# Redesigning a minibinder against a hemerythrin family protein

The target is a hemerythrin family protein from Magnetococcales, possibly a single domain of it.

Target sequence: MTDILQWDESLALGVAEIDDDHRKLIGLLNELAVNISEHSARDALEQVLANLINYTAWHFRHEERLMQTYRFPGYLAHKREHAALIQEVTAFQNKFMAGEQDMTMDVVNLLKEWVLHHVMQTDRTMAEFLELHM

Starting binder: SLSESEKRSSIRRLREEAREARSSSPEADRLLEEAIDALERGDVERAFDRAARARRLLPRSEISMADYRLLFLILLFSPDPREAQELIRRAQ

This is the structural model for those sequences.
């Protein structure tokens, strides 16, 4: 079994409320991976996936509110990335719930890498700005 | 599933991300663009082949957001998701 992610300080961006959100996201990704490795029923996988997507959407709105409040210049580009990610994972969720897509560890690893890159690339730029202006 | 409008939007944004994420390898950049073009035409197997070749030319530290999004979109756009998942498994 591949460990999904363990939180450590190298993942911290320096904005505590955003770092707390990211820690929760990592926990939900790990929960999905554990349920797959334990061969949990489809209903359990559906619930964990739904929790992950709902929390991700909430977290993105949280970031967007901070970006608007402090007038982050990259707000529109960042929001577009958020919208694309939500649209794409929701499309996957719909296929999974319809029985057209399987939830496998390979899919979870793609989601993990996607979330990690968003955090360490796109969110880093935002967090650096927020640290200076909050 | 994604509508045709949503697919076009996803492709447009993917292309923008790929152009912003220039790598140390012009060949990998070209292969990524070819993969996106193939995906836009619905040629999932060609899109995957080009993406896999581009990925092998780069150290893992240079694999971009566009690369990961491309693999996920290959999965979503495929008319046969099980075949697409098998291709992705082989790439990982």
């Amino acid at each position: 079994m591949t460990d999904i992610l363990q939180w450590d300080e190298s993942l911290a961006l320096g904005v505590a409320e955003i770092d707390d959100d990211h820690r929760k996201l990592i926990g939900l990704l790990n929960e999905l991976a554990v349920n797959i490795s334990e061969h949990s029923a489809r209903d359990a996988l559906e619930q964990v996936l739904a929790n992950l997507i709902n929390y991700t959407a909430w977290h993105f709105r949280h970031e967007e509110r901070l970006m608007q409040t402090y007038r982050f210049p990259g707000y529109l580009a960042h929001k577009r990335e958020h919208a694309a990610l939500i649209q794409e994972v929701t499309a996957f969720q719909n296929k999974f719930m319809a029985g057209e897509q399987d939830m496998t560890m390979d899919v979870v690893n793609l989601l993990k890498e996607w979330v990690l890159h968003h955090v360490m690339q796109t969110d880093r730029t935002m967090a650096e700005f927020l640290e200076l202006h909050m | 599933s994604l509508s045709e409008s949503e697919k076009r939007s996803s492709i447009r944004r993917l292309r923008e991300e790929a152009r912003e994420a220039r790598s140390s390898s012009p060949e990998a950049d070209r292969l990524l663009e070819e993969a996106i073009d193939a995906l836009e035409r619905g040629d999932v197997e060609r899109a995957f082949d080009r993406a896999a070749r581009a990925r092998r030319l780069l150290p893992r530290s240079e694999i971009s957001m566009a690369d990961y999004r491309l693999l996920f979109l290959i999965l979503l756009f495929s008319p046969d998701p099980r075949e697409a998942q098998e291709l992705i498994r082989r790439a990982q």

All structures and binding outcomes here were computed, and none was measured.

## 1. S10E/I63Q

In the starting binder, the first parent, S10 on helix 1 hydrogen-bonded to target Q87, and the backbone of loop residue I63 bonded to target H117. The mutant's predicted affinity was lower than the parent's, so it was dropped. No reliable pose emerged. A glutamate near the target's acidic E88 may have been unwelcome, though I63Q could also have contributed.

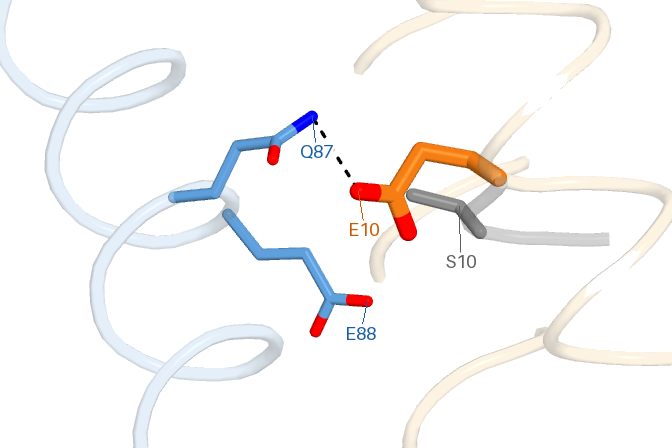
S10E beside target Q87 and E88, with the old side chain in gray, the new one in orange and target residues in blue. The close-ups each come from a single predicted structure, whose polar contacts are dashed; the discussion ignores those that don't recur across predictions.

## 2. E6Y/F72A

E6 on helix 1 rested against target Q87, while F72 on helix 4 lay among target E88, V89, F92, L111 and W114. This form was predicted to perform far worse than the parent and was discarded. It could not be placed with confidence. Alanine would leave a largely hydrophobic pocket empty, making F72A the likelier culprit.

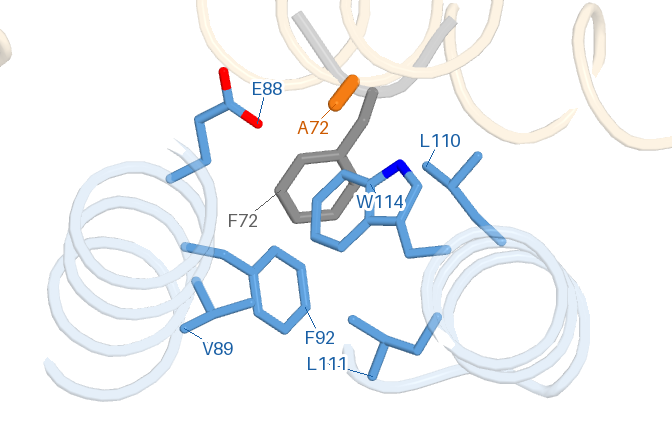
F72A with target E88, V89, F92, L110, L111 and W114.

## 3. E17Q/M65P

E17 on helix 1 sat near the like-charged target E81, and M65, at the start of helix 4, leaned on target H117 and H118. The replacements left the predicted hold on the target tighter, and this mutant became the parent.

Q17 only grazed target Q121, and P65 kept the H117 contact. Binder R69 gained a salt bridge to target E81 and binder P81 met target E100, while the hydrogen bonds from S10 and I63 disappeared. Removing a repulsive charge may have helped, as may proline, which often suits a helix's first turn.

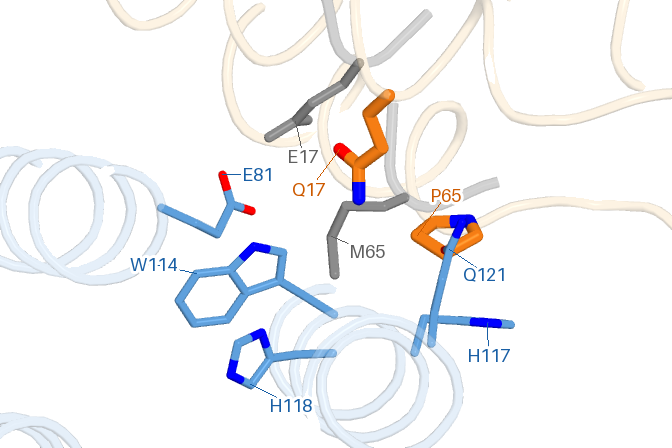
M65P and E17Q with target E81, W114, H117, H118 and Q121.

## 4. F72P/P81T

F72 contacted target E88, F92 and L111, and the binder's P81 on helix 5 touched target E100. In the prediction, the pair appeared to impair binding severely, so the parent stayed. There was no trustworthy pose. Proline in mid-helix removes a backbone hydrogen bond, so F72P probably disturbed helix 4 besides taking away the aromatic ring.

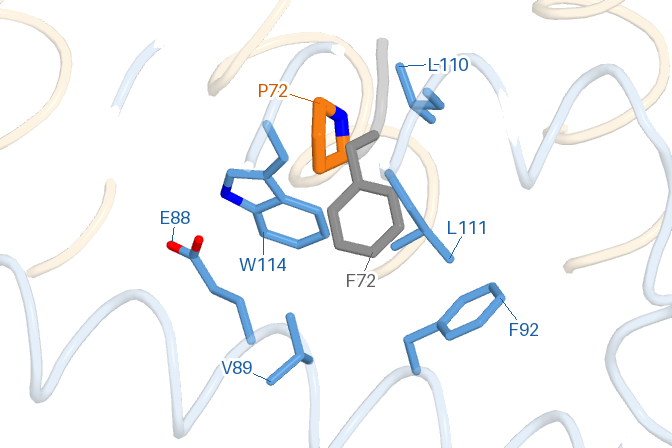
F72P with target E88, V89, F92, L110, L111 and W114.

## 5. Q85K/R89N

On helix 5, Q85 hydrogen-bonded to target Q101 and the backbone of D102, and R89 lay against target D106. With these replacements, predicted affinity slipped, and neither was kept. K85 merely brushed target T104, and N89 hardly reached D106. Lysine cannot both donate and accept hydrogen bonds as glutamine does, and asparagine lacks arginine's reach and charge, so either could explain the loss.

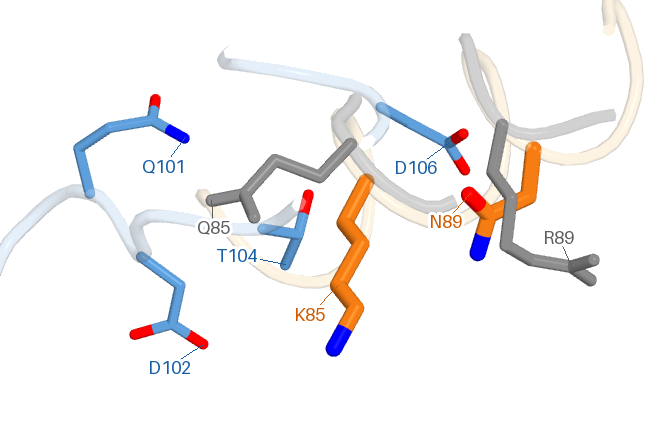
Q85K and R89N with target Q101, D102, T104 and D106.

## 6. Y68F/R69Q

On helix 4, Y68 contacted target L110, E113 and H117, while R69 formed salt bridges with target E81 and E88 and touched W114. The mutant was predicted to bind more tightly and became the new parent.

F68 lay against target E113, W114 and H117. Q69 hydrogen-bonded to E88 and still touched W114. New salt bridges joined binder E20 to target R80 and binder R55 to target E113, while binder L2 and E6 lost contacts. The tyrosine hydroxyl and arginine charge seemed dispensable, and shedding them may have let the helix settle better, but neither replacement was tested alone.

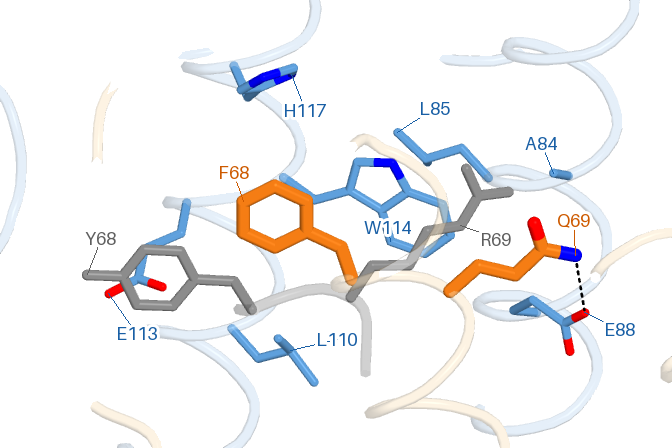
R69Q and Y68F with target A84, L85, E88, L110, E113, W114 and H117.

## 7. F72V/P81R

F72 was now surrounded by target E88, F92, L110, L111 and W114, and binder P81 touched target Q101. The mutant's computed affinity fell far below the parent's, and it was set aside. Its pose was uncertain. Valine is hydrophobic but short and poorly suited to helices, so it probably could not stand in for the ring. The arginine's share was unknown.

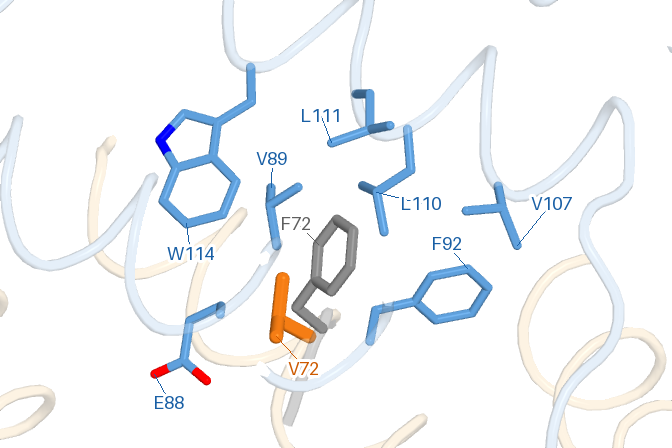
F72V laid onto the parent's pose, with target E88, V89, F92, V107, L110, L111 and W114.

## 8. S5A/L70F

Neither S5 on helix 1 nor L70 on helix 4 had a steady contact with the target. This form performed better than the parent in the prediction and replaced it.

The new residues made no steady contact either. Binder I63 now rested on target H117 and bonded through its backbone to Q121 instead of H117, and P65 reached target W114. The R55 salt bridge was lost. Any benefit was presumably indirect, perhaps through alanine's helix preference or the binder's internal packing.

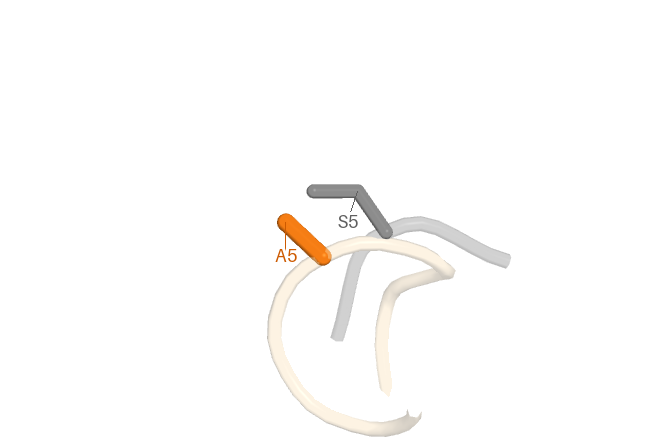
S5A, with no target residue near enough to be drawn.

## 9. S64D/L75R

Loop residue S64 skimmed target H117 and Q121, and the backbone of L75 on helix 4 bonded to target Q101. The replacements left the predicted hold much looser and were rejected. No dependable pose was found. Arginine may have brought a charge too near the target's hydrophobic V107 and L110, although the aspartate could not be cleared.

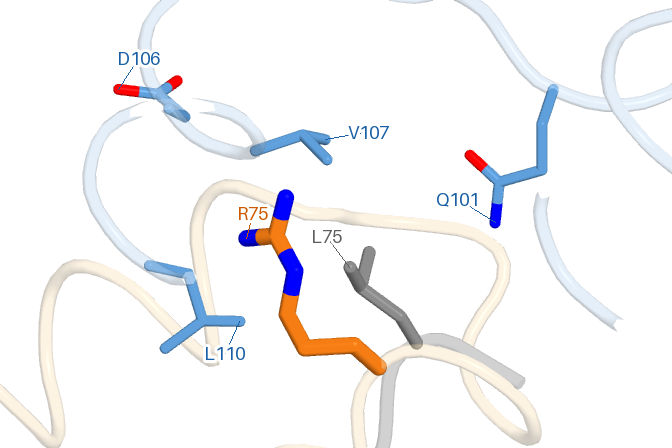
L75R laid onto the parent's pose, with target Q101, D106, V107 and L110.

## 10. L2M/L73I

L2, near the binder's N-terminus, made slight contact with target A91, and L73 on helix 4 sat against target E88. The pair appeared to impair computed binding badly, and the parent remained. The complex could not be modelled confidently. Isoleucine branches close to the backbone and may have crowded the helix, but the contacts did not explain so large a loss.

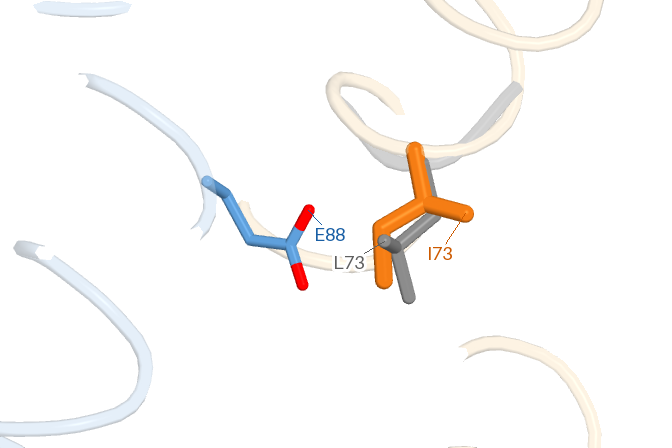
L73I beside target E88.

## 11. Q69R/I88F

Q69 lay against target E88, and the binder's I88 on helix 5 only brushed target D106 and L110. Predicted affinity dropped steeply, so this mutant was abandoned. It had no convincing pose. Earlier parents had accommodated arginine at 69, which cast some suspicion on the bulky phenylalanine, though undoing R69Q may also have been costly.

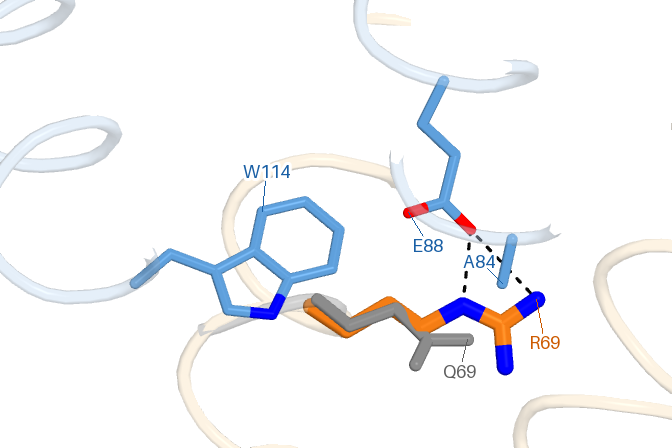
Q69R with target A84, E88 and W114.

## 12. P65A/F68W

P65 nestled against target E81, W114, H117 and H118, and F68 against target L110, E113, W114 and H117. The mutant was predicted to bind far more loosely and was not kept.

A65 touched only H117. W68 retained the phenylalanine's partners and added a hydrogen bond to H117, so an extra bond was no guarantee of improvement. Lost packing at 65 was a plausible cause, as was strain from the larger ring.

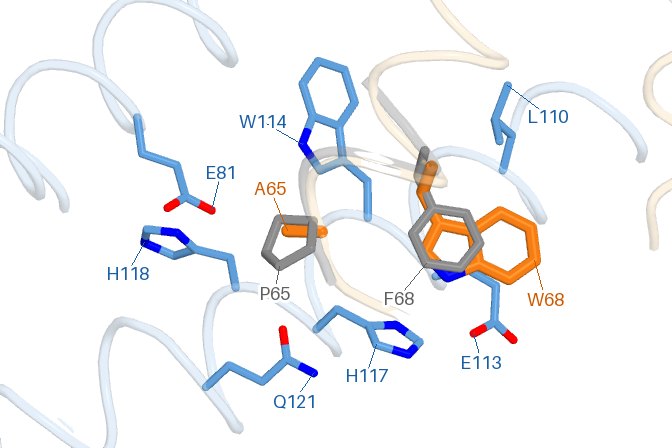
F68W and P65A with target E81, L110, E113, W114, H117, H118 and Q121.

## 13. F68Q/Q69K

F68 covered target L110, E113, W114 and H117, with Q69 next door on target E88. The mutant's modelled affinity was much lower, leaving the parent in place.

Q68 held on to E113 alone, while K69 formed a salt bridge with E88 and touched W114. Helix 1 gained contacts, but binder E20 lost its bridge to target R80 and I63 came off target H117. The new charge pair probably could not make up for the missing aromatic surface.

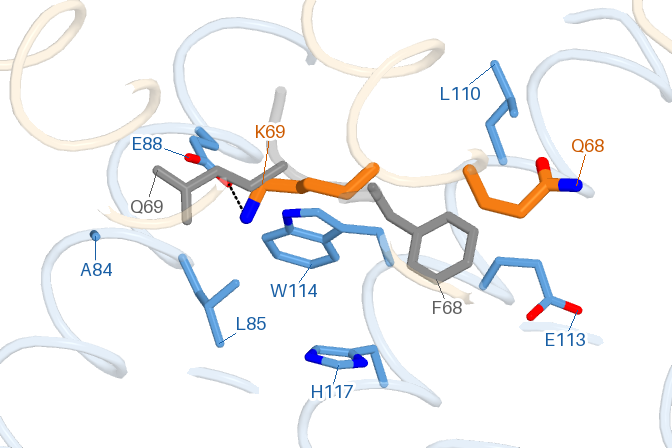
F68Q and Q69K with target A84, L85, E88, L110, E113, W114 and H117.

## 14. R13W/L76N

R13 on helix 1 touched target A84, and L76 on helix 4 fitted against target E88, A91 and F92. This form was expected to perform far worse than the parent and was dropped. Its placement was unreliable. A small polar amide would be a poor partner for A91 and F92, and the large tryptophan may have added trouble.

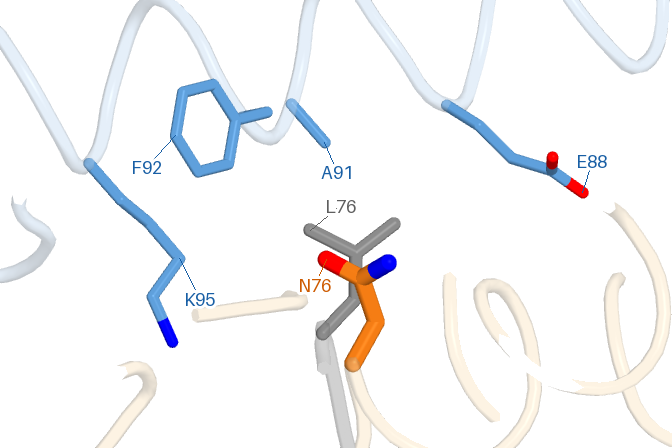
L76N laid onto the parent's pose, with target E88, A91, F92 and K95.

## 15. F72M/L76H

F72 contacted target E88, V89, F92 and L110, and L76, a helical turn away, contacted target E88, A91 and F92. Replacing both left the predicted hold far looser, so the parent stood. No credible pose resulted. Flexible methionine and the more polar histidine probably matched this shared hydrophobic patch less well than the original pair.

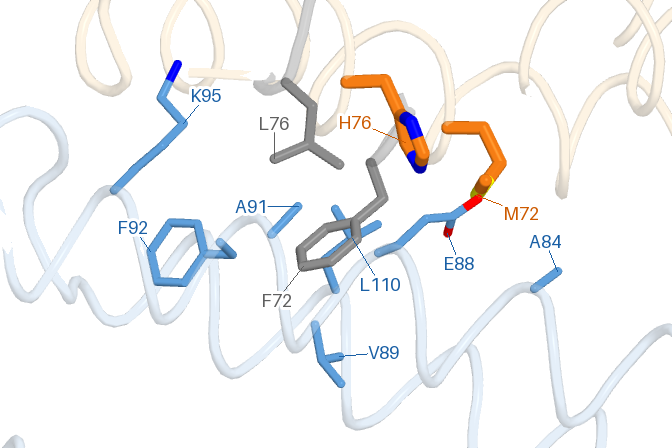
F72M and L76H laid onto the parent's pose, with target A84, E88, V89, A91, F92, K95 and L110.

## 16. R12E/V44I

R12 on helix 1 and V44 on helix 3 both lacked steady target contacts. The replacements appeared to improve predicted binding, and the mutant became the parent. Both positions stayed out of the interface, while binder Q92 gained a hydrogen bond to the backbone of target L110. The contacts did not reveal how such distant changes helped.

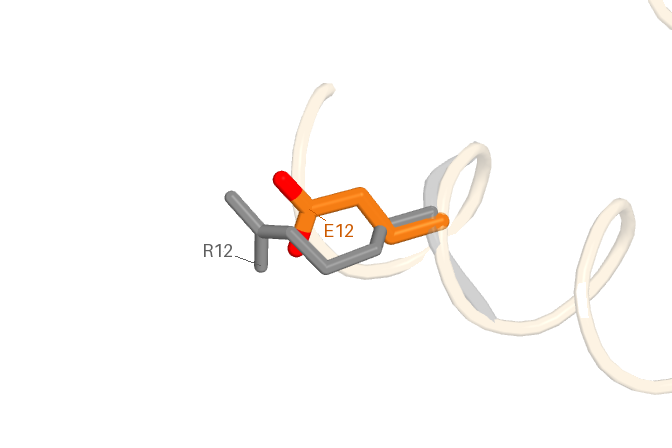
R12E, with no target residue close enough to show.

## 17. L75V/R89Q

L75 lay against target F92 and Q101, bonding to the latter through its backbone, and R89 formed a salt bridge with target D106. Here predicted affinity fell sharply, and the parent was retained. The pose was too uncertain to read. Valine may have been too short to reach F92, and glutamine could not supply a charge for D106.

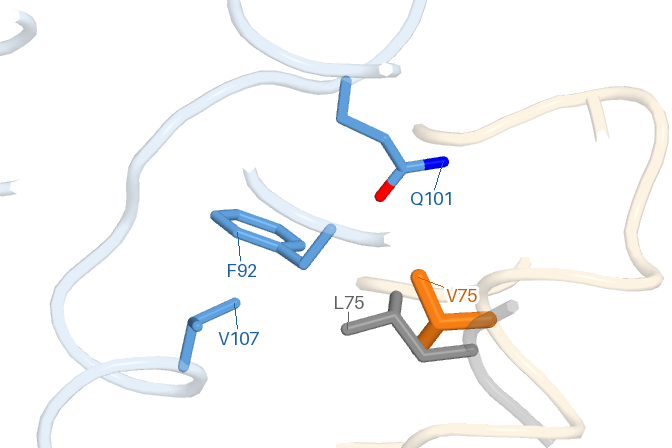
L75V with target F92, Q101 and V107.

## 18. E20Y/P65L

E20 on helix 1 formed a salt bridge with target R80, and P65 touched target E81, W114, H117 and H118. The mutant was computed to bind much more loosely and was discarded.

Y20 made no steady contact, and L65 kept E81 and W114 but lost the histidines. Binder I63 let go of target H117 and Q121, and F68 came off W114. Leucine may have shifted this end of helix 4, compounding the loss of the salt bridge.

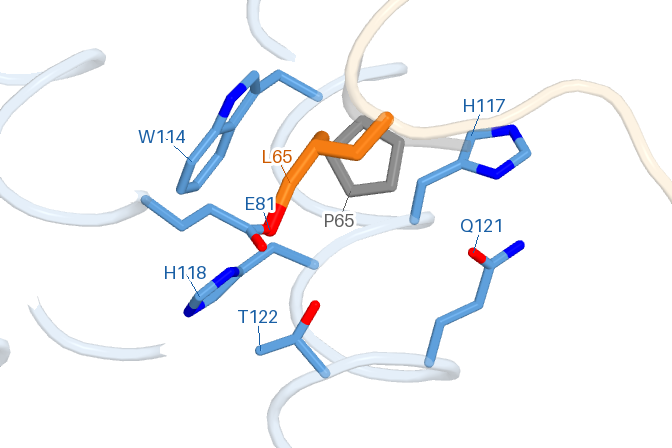
P65L with target E81, W114, H117, H118, Q121 and T122.

## 19. E20K/L76A

E20 paired with target R80, and L76 rested on target E88, A91 and F92. The mutant's predicted affinity was far lower than the parent's, and it was not adopted. No pose could be trusted. Lysine would face a like charge at R80 and alanine would leave a gap beside F92, so both may have hurt.

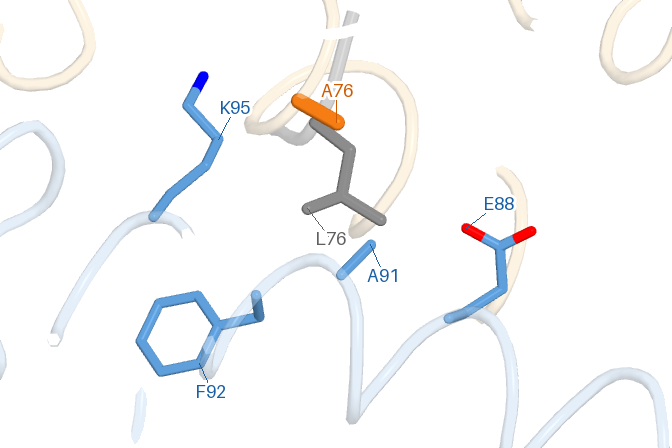
L76A with target E88, A91, F92 and K95.

## The final design and what the predictions favor

The best design was mutant 16, carrying S5A/R12E/E17Q/V44I/M65P/Y68F/R69Q/L70F. It was predicted to bind far better than the starting binder, with a confidently modelled interface.

Final binder: SLSEAEKRSSIERLREQAREARSSSPEADRLLEEAIDALERGDIERAFDRAARARRLLPRSEISPADFQFLFLILLFSPDPREAQELIRRAQ

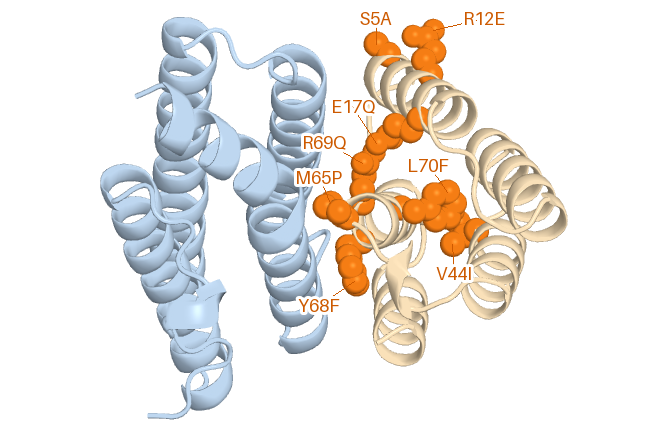
The final complex, with the target pale blue, the binder pale orange and side chains that differ from the start as orange spheres.

Replacements always came in pairs, so each single-position preference is an inference. Above all, the predictions favored a hydrophobic face on binder helix 4. That meant phenylalanine at 72 against target V89, L110 and L111, leucines at 75 and 76 against target F92, and leucines at 71 and 73 against target L110 and E88, respectively. Near target W114 and H117, they favored compact proline at 65 and phenylalanine at 68, with neutral glutamine at 69 beside target E88.

Around that core, the favored partners were polar: an acid at binder 20 for target R80, glutamine at 85 for target Q101, D102 and T104, and arginine at 89 for target D106. A neutral residue at 17 avoided repulsion from target E81.

The predictions argued against replacing F72, shortening or adding polarity to L75 and L76, and giving up the charges at 20 and 89. They also disfavored trading close packing around 65 and 68 for an extra hydrogen bond or salt bridge.